Engineer: The target is a DUF4377 domain-containing protein from Shewanella: MQSKFSFLFFVCLMFASACNNSDEKDASSYEQSTSIASYMQPCTGVNQMLCVLADGKLFYDEIEGFTYMWGYTYELTVEVNEDGSPSADASSKQYSLVSINSSVEDELGVEYVIDNVELLDSTIHMNDGEYFFLSQSFECEDTALCESLLNMNNSGGIVTITFKYMGNGVINLISWN

The starting minibinder is: MRNFNPEYTEEDLEVVEDRLSQRLRYLRKRGVTEEYAAALEEYRALREFAAERGIEIEFNSDV

Predicted complex (target, then binder):
């Protein structure tokens, strides 16, 4: 009954082989609490876009499974996945929604003052009869006001835009300069 | 890409600089090489635009 000792040596060699395969960096994953503001700000990725504000900072990435609505403050638990590779993805993080811990709507009539808006080629536009500020649709109480802003699009002007909250994710243009 | 307005103030140039540097950092982080090279040319054009008008603003060296 001496063959059992040979199996033990084979098992030990397998452990040595496993140690030799540990040169790769491990991916990591953790959860964090994240507060999302009730308004967005223009930011610059590949092109001009709207960023949510996460913990008071412009947030350029997407949170998989999360659908943002303007006018709501969110408290989230998000999963953060970090790629440990130093070559291309060392700084890459990916975010996915774990839970919406709270969702609080702003009061009707709250104003959002958006400073330092560059009027580039898609900043203010029409799509299917709706006005858009980048990715956010807005409504118009004063058609002449909205048209004046639309006519200034792609001018390179730097303006301040003020919206008013109308509920259910709806904002109205009330002034710009 | 951008039309640099001849009437830009120092404050306006600081906004444009900030937006262009944000774009450069974003493109570098994502490895978007062709767009990064074009954005770098635009950033250098902003530097020349400010210099021609005698307006001094800070430019990021980390872009």
């Amino acid at each position: 009954m001496q063959s059992k000792f040979s199996f033990l040596f084979f098992v030990c060699l397998m452990f040595a082989s496993a140690c030799n395969n540990s040169d790769e960096k491990d991916a990591s994953s953790y959860e964090q609490s994240t507060s999302i503001a009730s308004y967005m700000q223009p930011c610059t990725g590949v092109n001009q876009m709207l960023c949510v504000l996460a913990d008071g900072k412009l947030f350029y990435d997407e949170i998989e499974g999360f659908t943002y609505m303007w006018g709501y403050t969110y408290e989230l638990t998000v999963e953060v996945n970090e790629d440990g590779s130093p070559s291309a993805d060392a700084s890459s993080k990916q975010y996915s929604l774990v839970s919406i811990n709270s969702s609080v709507e702003d009061e009707l009539g709250v104003e959002y003052v958006i400073d330092n808006v560059e009027l580039l080629d898609s900043t203010i536009h029409m799509n299917d009869g709706e006005y858009f500020f980048l990715s956010q649709s807005f409504e118009c109480e004063d058609t002449a006001l909205c048209e004046s802003l639309l006519n200034m699009n792609n001018s390179g002007g730097i303006v301040t835009i003020t919206f008013k909250y109308m509920g259910n994710g709806v904002i109205n243009l009330i002034s710009w300069n | 890409m951008r039309n640099f307005n001849p009437e830009y103030t120092e404050e306006d140039l600081e906004v444009v600089e900030d937006r262009l540097s944000q774009r450069l950092r974003y493109l570098r982080k994502r490895g978007v090489t062709e767009e990064y090279a074009a954005a770098l040319e635009e950033y250098r054009a902003l530097r020349e635009f400010a210099a021609e008008r005698g307006i001094e603003i800070e430019f990021n060296s980390d872009v």

Analyst: Every structure and binding effect we discuss is predicted by computation rather than measured.

Engineer: Binder Arg19, in the first helix, hydrogen-bonds to the backbone of target Asn116. Does R19Y make a better, worse or equivalent binder?

Analyst: A far worse one, by prediction. The variant has no reliable pose; perhaps a rigid ring cannot reach the backbone as flexible arginine does.

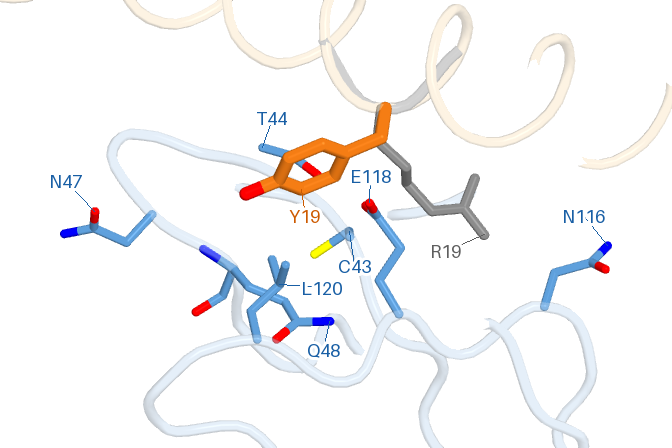
R19Y is overlaid on the parent pose, old side chain gray and new orange, with target residues including Asn116 and Glu118 blue. These views use one predicted model apiece and draw its polar contacts as dashes; the discussion ignores those that don't recur across predictions.

Engineer: Binder Tyr26 lies against target Gly45, Val46 and Tyr60. Would Y26H disrupt binding?

Analyst: Yes, predicted binding suffers, and the binder's placement becomes uncertain. The smaller, more polar histidine probably covers these loop residues less well.

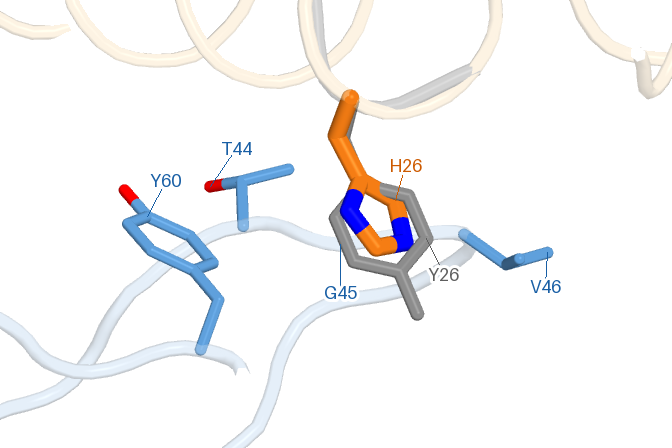
Y26H is overlaid on the parent pose beside target Gly45, Val46 and Tyr60.

Engineer: Binder Val15 rests on target Asn116 and Ile158. Would you expect V15Y to loosen the hold?

Analyst: Yes, the modelled hold loosens greatly. No clear pose emerges, and tyrosine may simply be too large for this space.

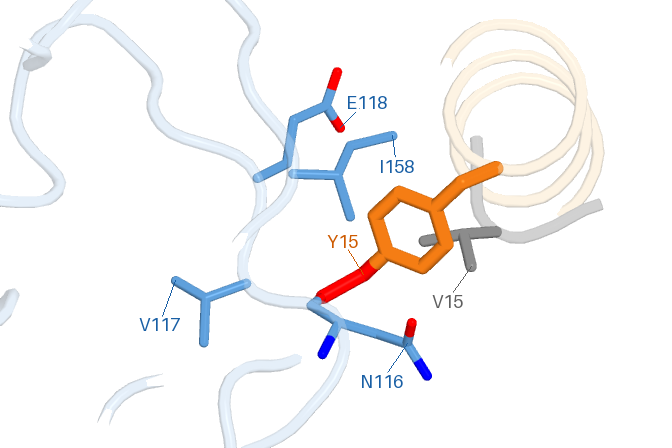
V15Y is shown with target Asn116, Val117, Glu118 and Ile158.

Engineer: Binder Arg30 forms a salt bridge with target Asp61. Following R30K, how does binding compare with the parent sequence?

Analyst: It is predicted to be comparable. Lysine keeps the bridge, suggesting either positive side chain serves, though binder Arg23 stops packing against target Val46. Arg30 stays.

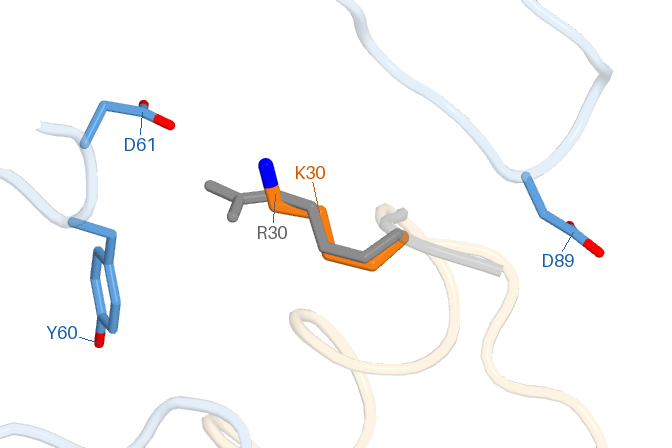
R30K is shown with target Tyr60, Asp61 and Asp89.

Engineer: Evaluate V15A, which shrinks the binder valine touching target Asn116 and Ile158: better, worse or equivalent?

Analyst: Worse in the prediction, with no dependable pose. Alanine probably underfills a space that tyrosine overfills.

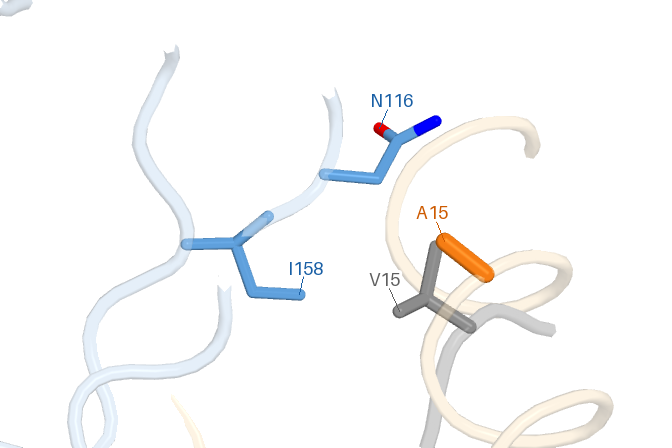
V15A appears beside target Asn116 and Ile158.

Engineer: Tyr8, in the binder's opening loop, hydrogen-bonds to the target's Gly156 backbone and leans on its Ile158. Would Y8V disrupt binding?

Analyst: Yes, severe disruption is predicted. The pose is unresolved, but valine lacks both tyrosine's hydroxyl and its reach, which could cost both interactions.

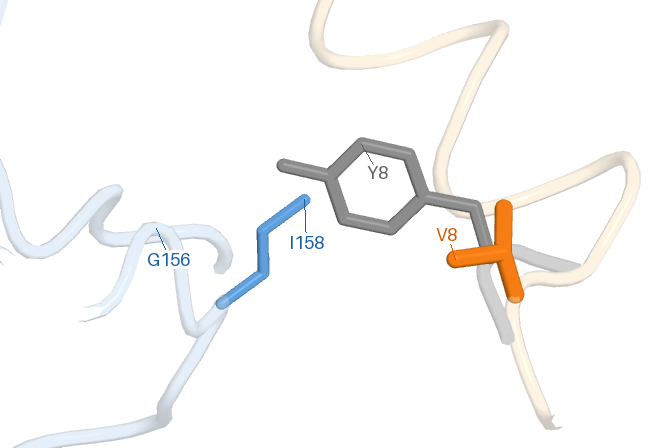
Y8V is overlaid on the parent pose near target Gly156 and Ile158.

Engineer: R19E reverses the charge of the binder arginine bonded to target Asn116. Would it loosen the hold?

Analyst: Yes, the computed hold is far weaker, with no settled placement. Glutamate's side chain cannot donate a hydrogen bond, and nearby target Glu118 may repel it.

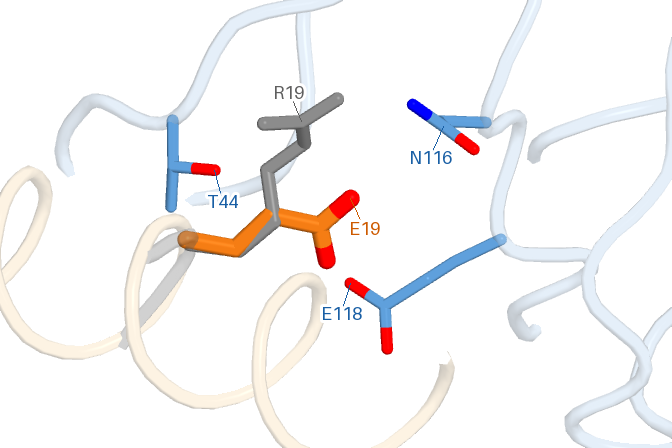
R19E is overlaid on the parent pose near target Thr44, Asn116 and Glu118.

Engineer: Binder Arg23 lies against target Thr44 and Val46, hydrogen-bonding to the latter's backbone. How does R23I compare with the parent sequence?

Analyst: It is predicted to bind far worse and cannot be placed reliably. A branched, nonpolar side chain may crowd this target loop while offering its backbone no hydrogen bond.

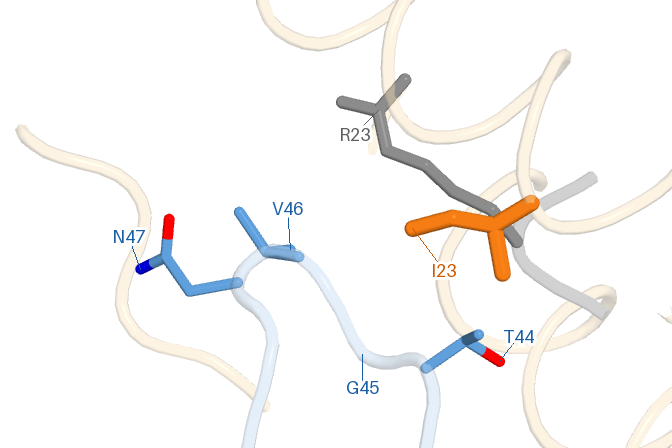
R23I is shown with target Thr44, Gly45, Val46 and Asn47.

Engineer: Asn3, in the binder's opening loop, has no consistent target contact. Is N3K better, worse or equivalent?

Analyst: Better, by prediction, so this variant becomes the parent sequence. Lysine has no consistent partner either, so contacts don't explain the gain.

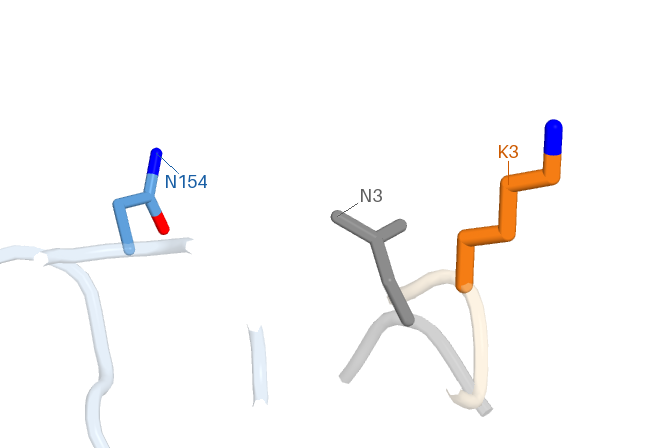
N3K appears near target Asn154.

Engineer: Binder Arg23 now touches target Thr44 and still bonds to the Val46 backbone. Would R23S disrupt binding?

Analyst: No, it enhances predicted binding and is kept. Ser23 rests on target Thr44, their backbones hydrogen-bond, and it also bonds to the target's Gly45 backbone. Binder Arg2 picks up packing against target Leu120. Unlike isoleucine, a small polar residue plausibly lets the helix settle close to the target loop.

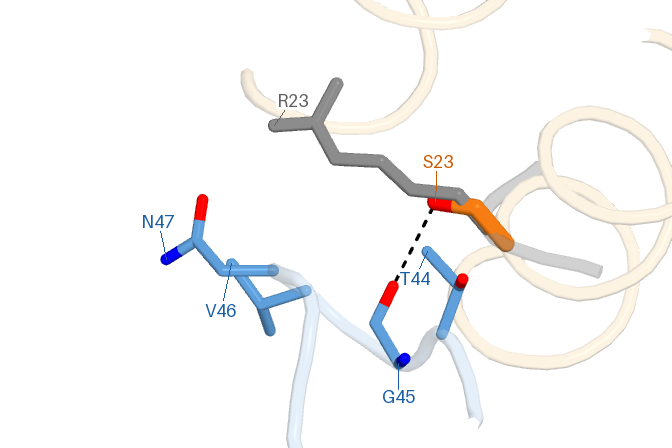
R23S is shown with target Thr44, Gly45, Val46 and Asn47.

Engineer: Binder Gln22 hydrogen-bonds to the target's Thr44 backbone and Tyr60. Would you expect Q22T to loosen the hold?

Analyst: Yes, it loosens in the model. Threonine only grazes target Tyr60, and binder Ser23 loses its backbone bond to Thr44. Glutamine's length seems necessary to bridge the two target loops.

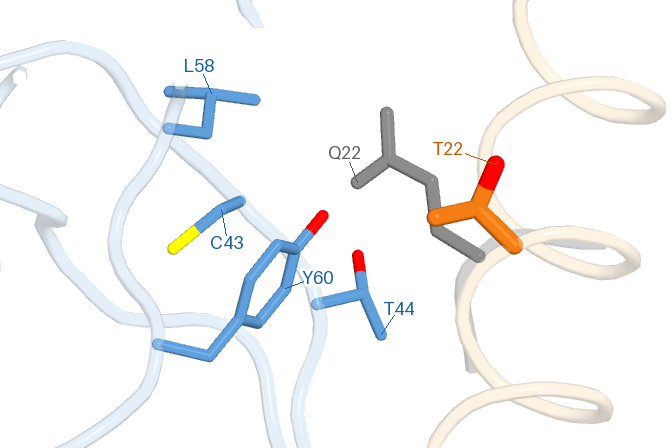
Q22T appears among target Cys43, Thr44, Leu58 and Tyr60.

Engineer: Asp12, early in the binder's first helix, contacts target Ile158. How does binding compare after D12I?

Analyst: It is predicted to be far worse, with no trustworthy pose. That contact doesn't explain the drop, since a nonpolar replacement might seem to suit Ile158.

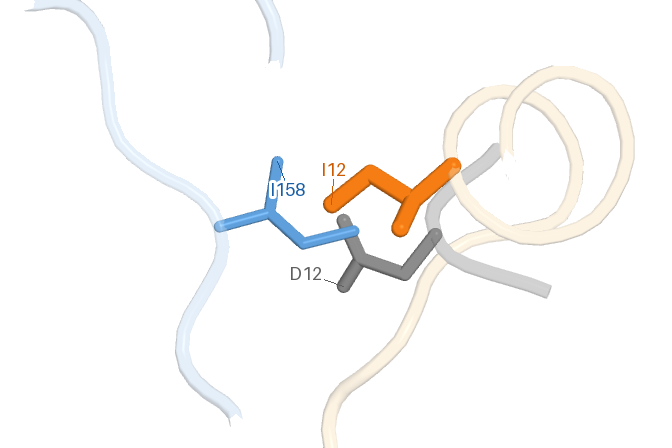
D12I is shown beside target Ile158.

Engineer: Val32, in the loop after the binder's first helix, makes no lasting target contact. Evaluate V32L: better, worse or equivalent?

Analyst: A better predicted binder, and the replacement carries forward. The longer leucine just brushes target Val46. It may extend the nonpolar contact there, though so light a touch is a tentative explanation.

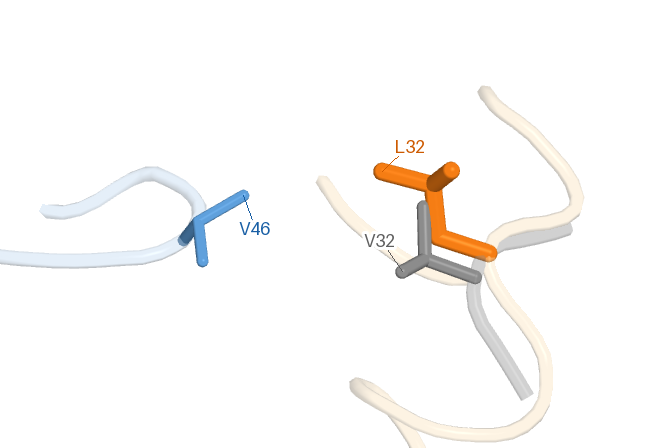
V32L appears near target Val46.

Engineer: Binder Arg19 still bonds to the backbone of target Asn116. Would R19L disrupt binding?

Analyst: Yes, computed binding falls sharply. Leucine lies against target Glu118 but loses the Asn116 bond, and the backbone bond between binder Ser23 and target Thr44 also disappears. With tyrosine and glutamate faring badly too, this site appears to need a long, positive hydrogen-bond donor.

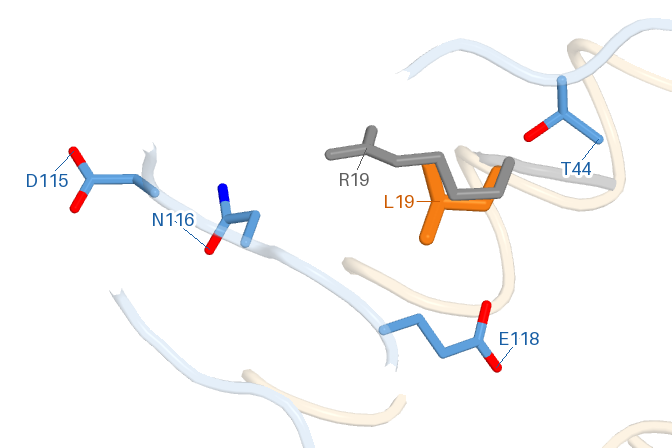
R19L is shown with target Thr44, Asp115, Asn116 and Glu118.

Engineer: Binder Arg25, in the first helix, has no regular target partner. Would R25L loosen the hold?

Analyst: No, the expected hold is about the same, and Arg25 stays. Leucine finds no partner either. Binder Lys29 gains a salt bridge to target Asp61 while binder Gln22 loses both hydrogen bonds, changes that may offset each other.

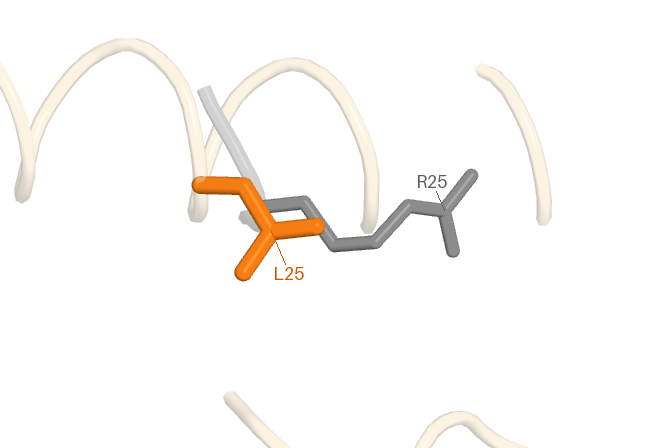
R25L is shown with no target residue close enough to draw.

Engineer: Asn5, in the binder's opening loop, skims target Ser155 and Gly156. Following N5L, how does binding compare with the parent sequence?

Analyst: It is predicted to improve, and Leu5 joins the parent sequence. Leucine settles against target Gly156, and binder Lys3 gains a hydrogen bond to the backbone of target Asn154. Glycine leaves its backbone accessible, and covering it may steady the binder's loop.

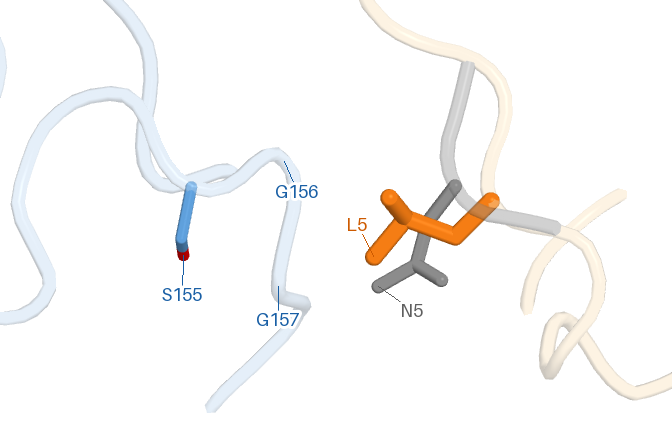
N5L appears beside target Ser155, Gly156 and Gly157.

Engineer: In this parent sequence, binder Val15 still touches target Asn116 and Ile158. Is V15A better, worse or equivalent here?

Analyst: Worse again, by prediction. Alanine keeps the Asn116 contact but misses Ile158, and binder Arg19 loses its bond to Asn116. Valine's bulk probably helps position that arginine, one helical turn away.

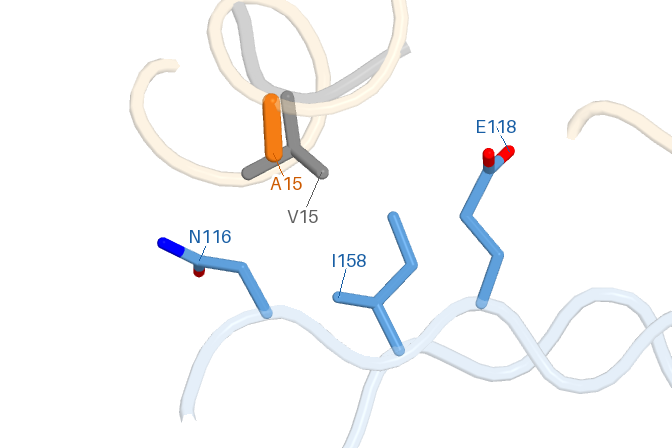
V15A is shown with target Asn116, Glu118 and Ile158.

Engineer: Binder Lys29, late in the first helix, lightly touches target Asp89, Ala90 and Ser91. Would K29A disrupt binding?

Analyst: No, modelled binding looks undisturbed. Alanine hydrogen-bonds through its backbone to target Ser91, and the lysine side chain seems dispensable. The parent sequence is unchanged.

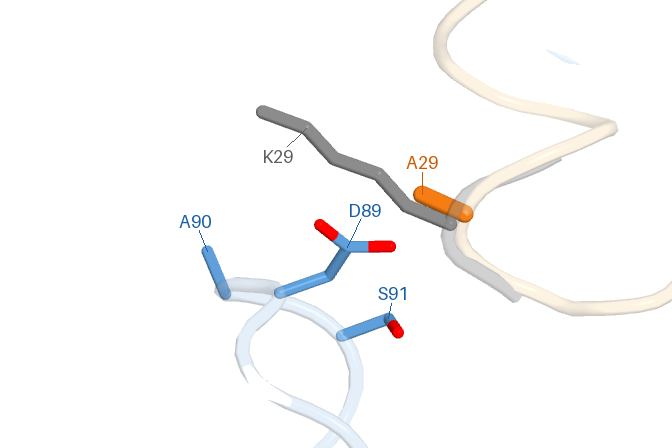
K29A appears near target Asp89, Ala90 and Ser91.

Engineer: Binder Glu10, near that helix's start, has no persistent target contact. Would you expect E10R to loosen the hold?

Analyst: No, the predicted hold is essentially unchanged. Arginine doesn't engage the target either, which probably explains why reversing the charge matters little. Glu10 stays.

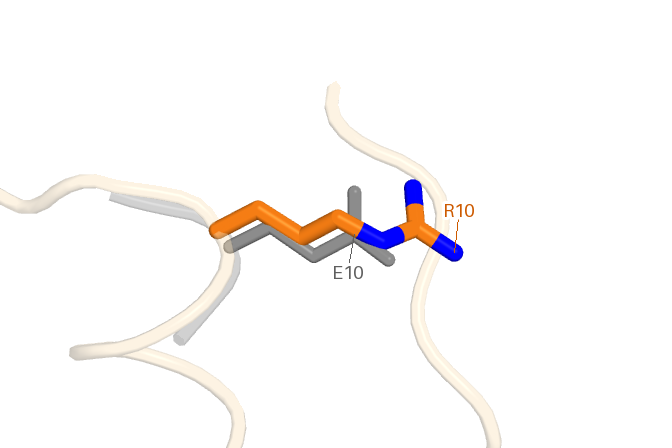
E10R is shown without target residues, none being close enough.

Engineer: Which variant ranks best overall?

Analyst: N3K/N5L/R23S/V32L, which has a confidently modelled interface and is predicted to bind far better than the start: MRKFLPEYTEEDLEVVEDRLSQSLRYLRKRGLTEEYAAALEEYRALREFAAERGIEIEFNSDV

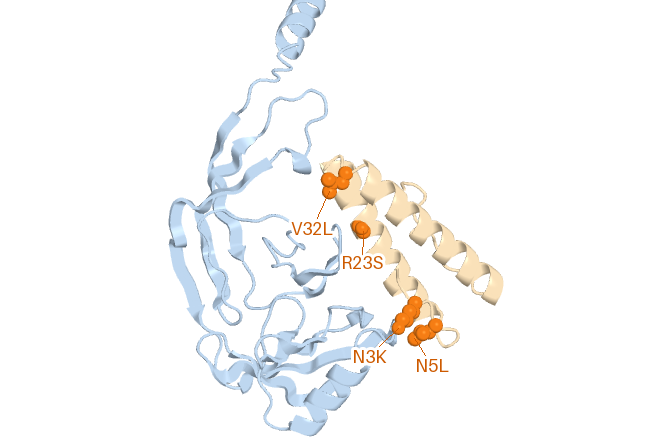
The whole final complex shows the target pale blue, the binder pale orange and the side chains of N3K/N5L/R23S/V32L as orange spheres.

Engineer: What does this target want from a binder?

Analyst: The predictions favor hydrogen bonds to the target's loop backbones, supported by closely fitted packing. On the binder's helix, that means long, positive Arg19 for target Asn116, Gln22 spanning target Thr44 and Tyr60, and small, polar Ser23 against target Thr44 and Gly45. Medium-sized Val15 suits target Ile158, aromatic Tyr26 covers target Gly45 and Tyr60, and arginine or lysine at position 30 pairs with target Asp61.

In the binder's loops, they favor Tyr8 and Leu5 at target Gly156, Lys3 near target Asn154 and Leu32 near target Val46. Binder positions 10, 25 and 29 tolerate the replacements tried. The predictions argue against shortening binder Tyr8, Gln22 or Tyr26, making Val15 much larger or smaller, replacing Arg19, or putting isoleucine at position 12 or 23.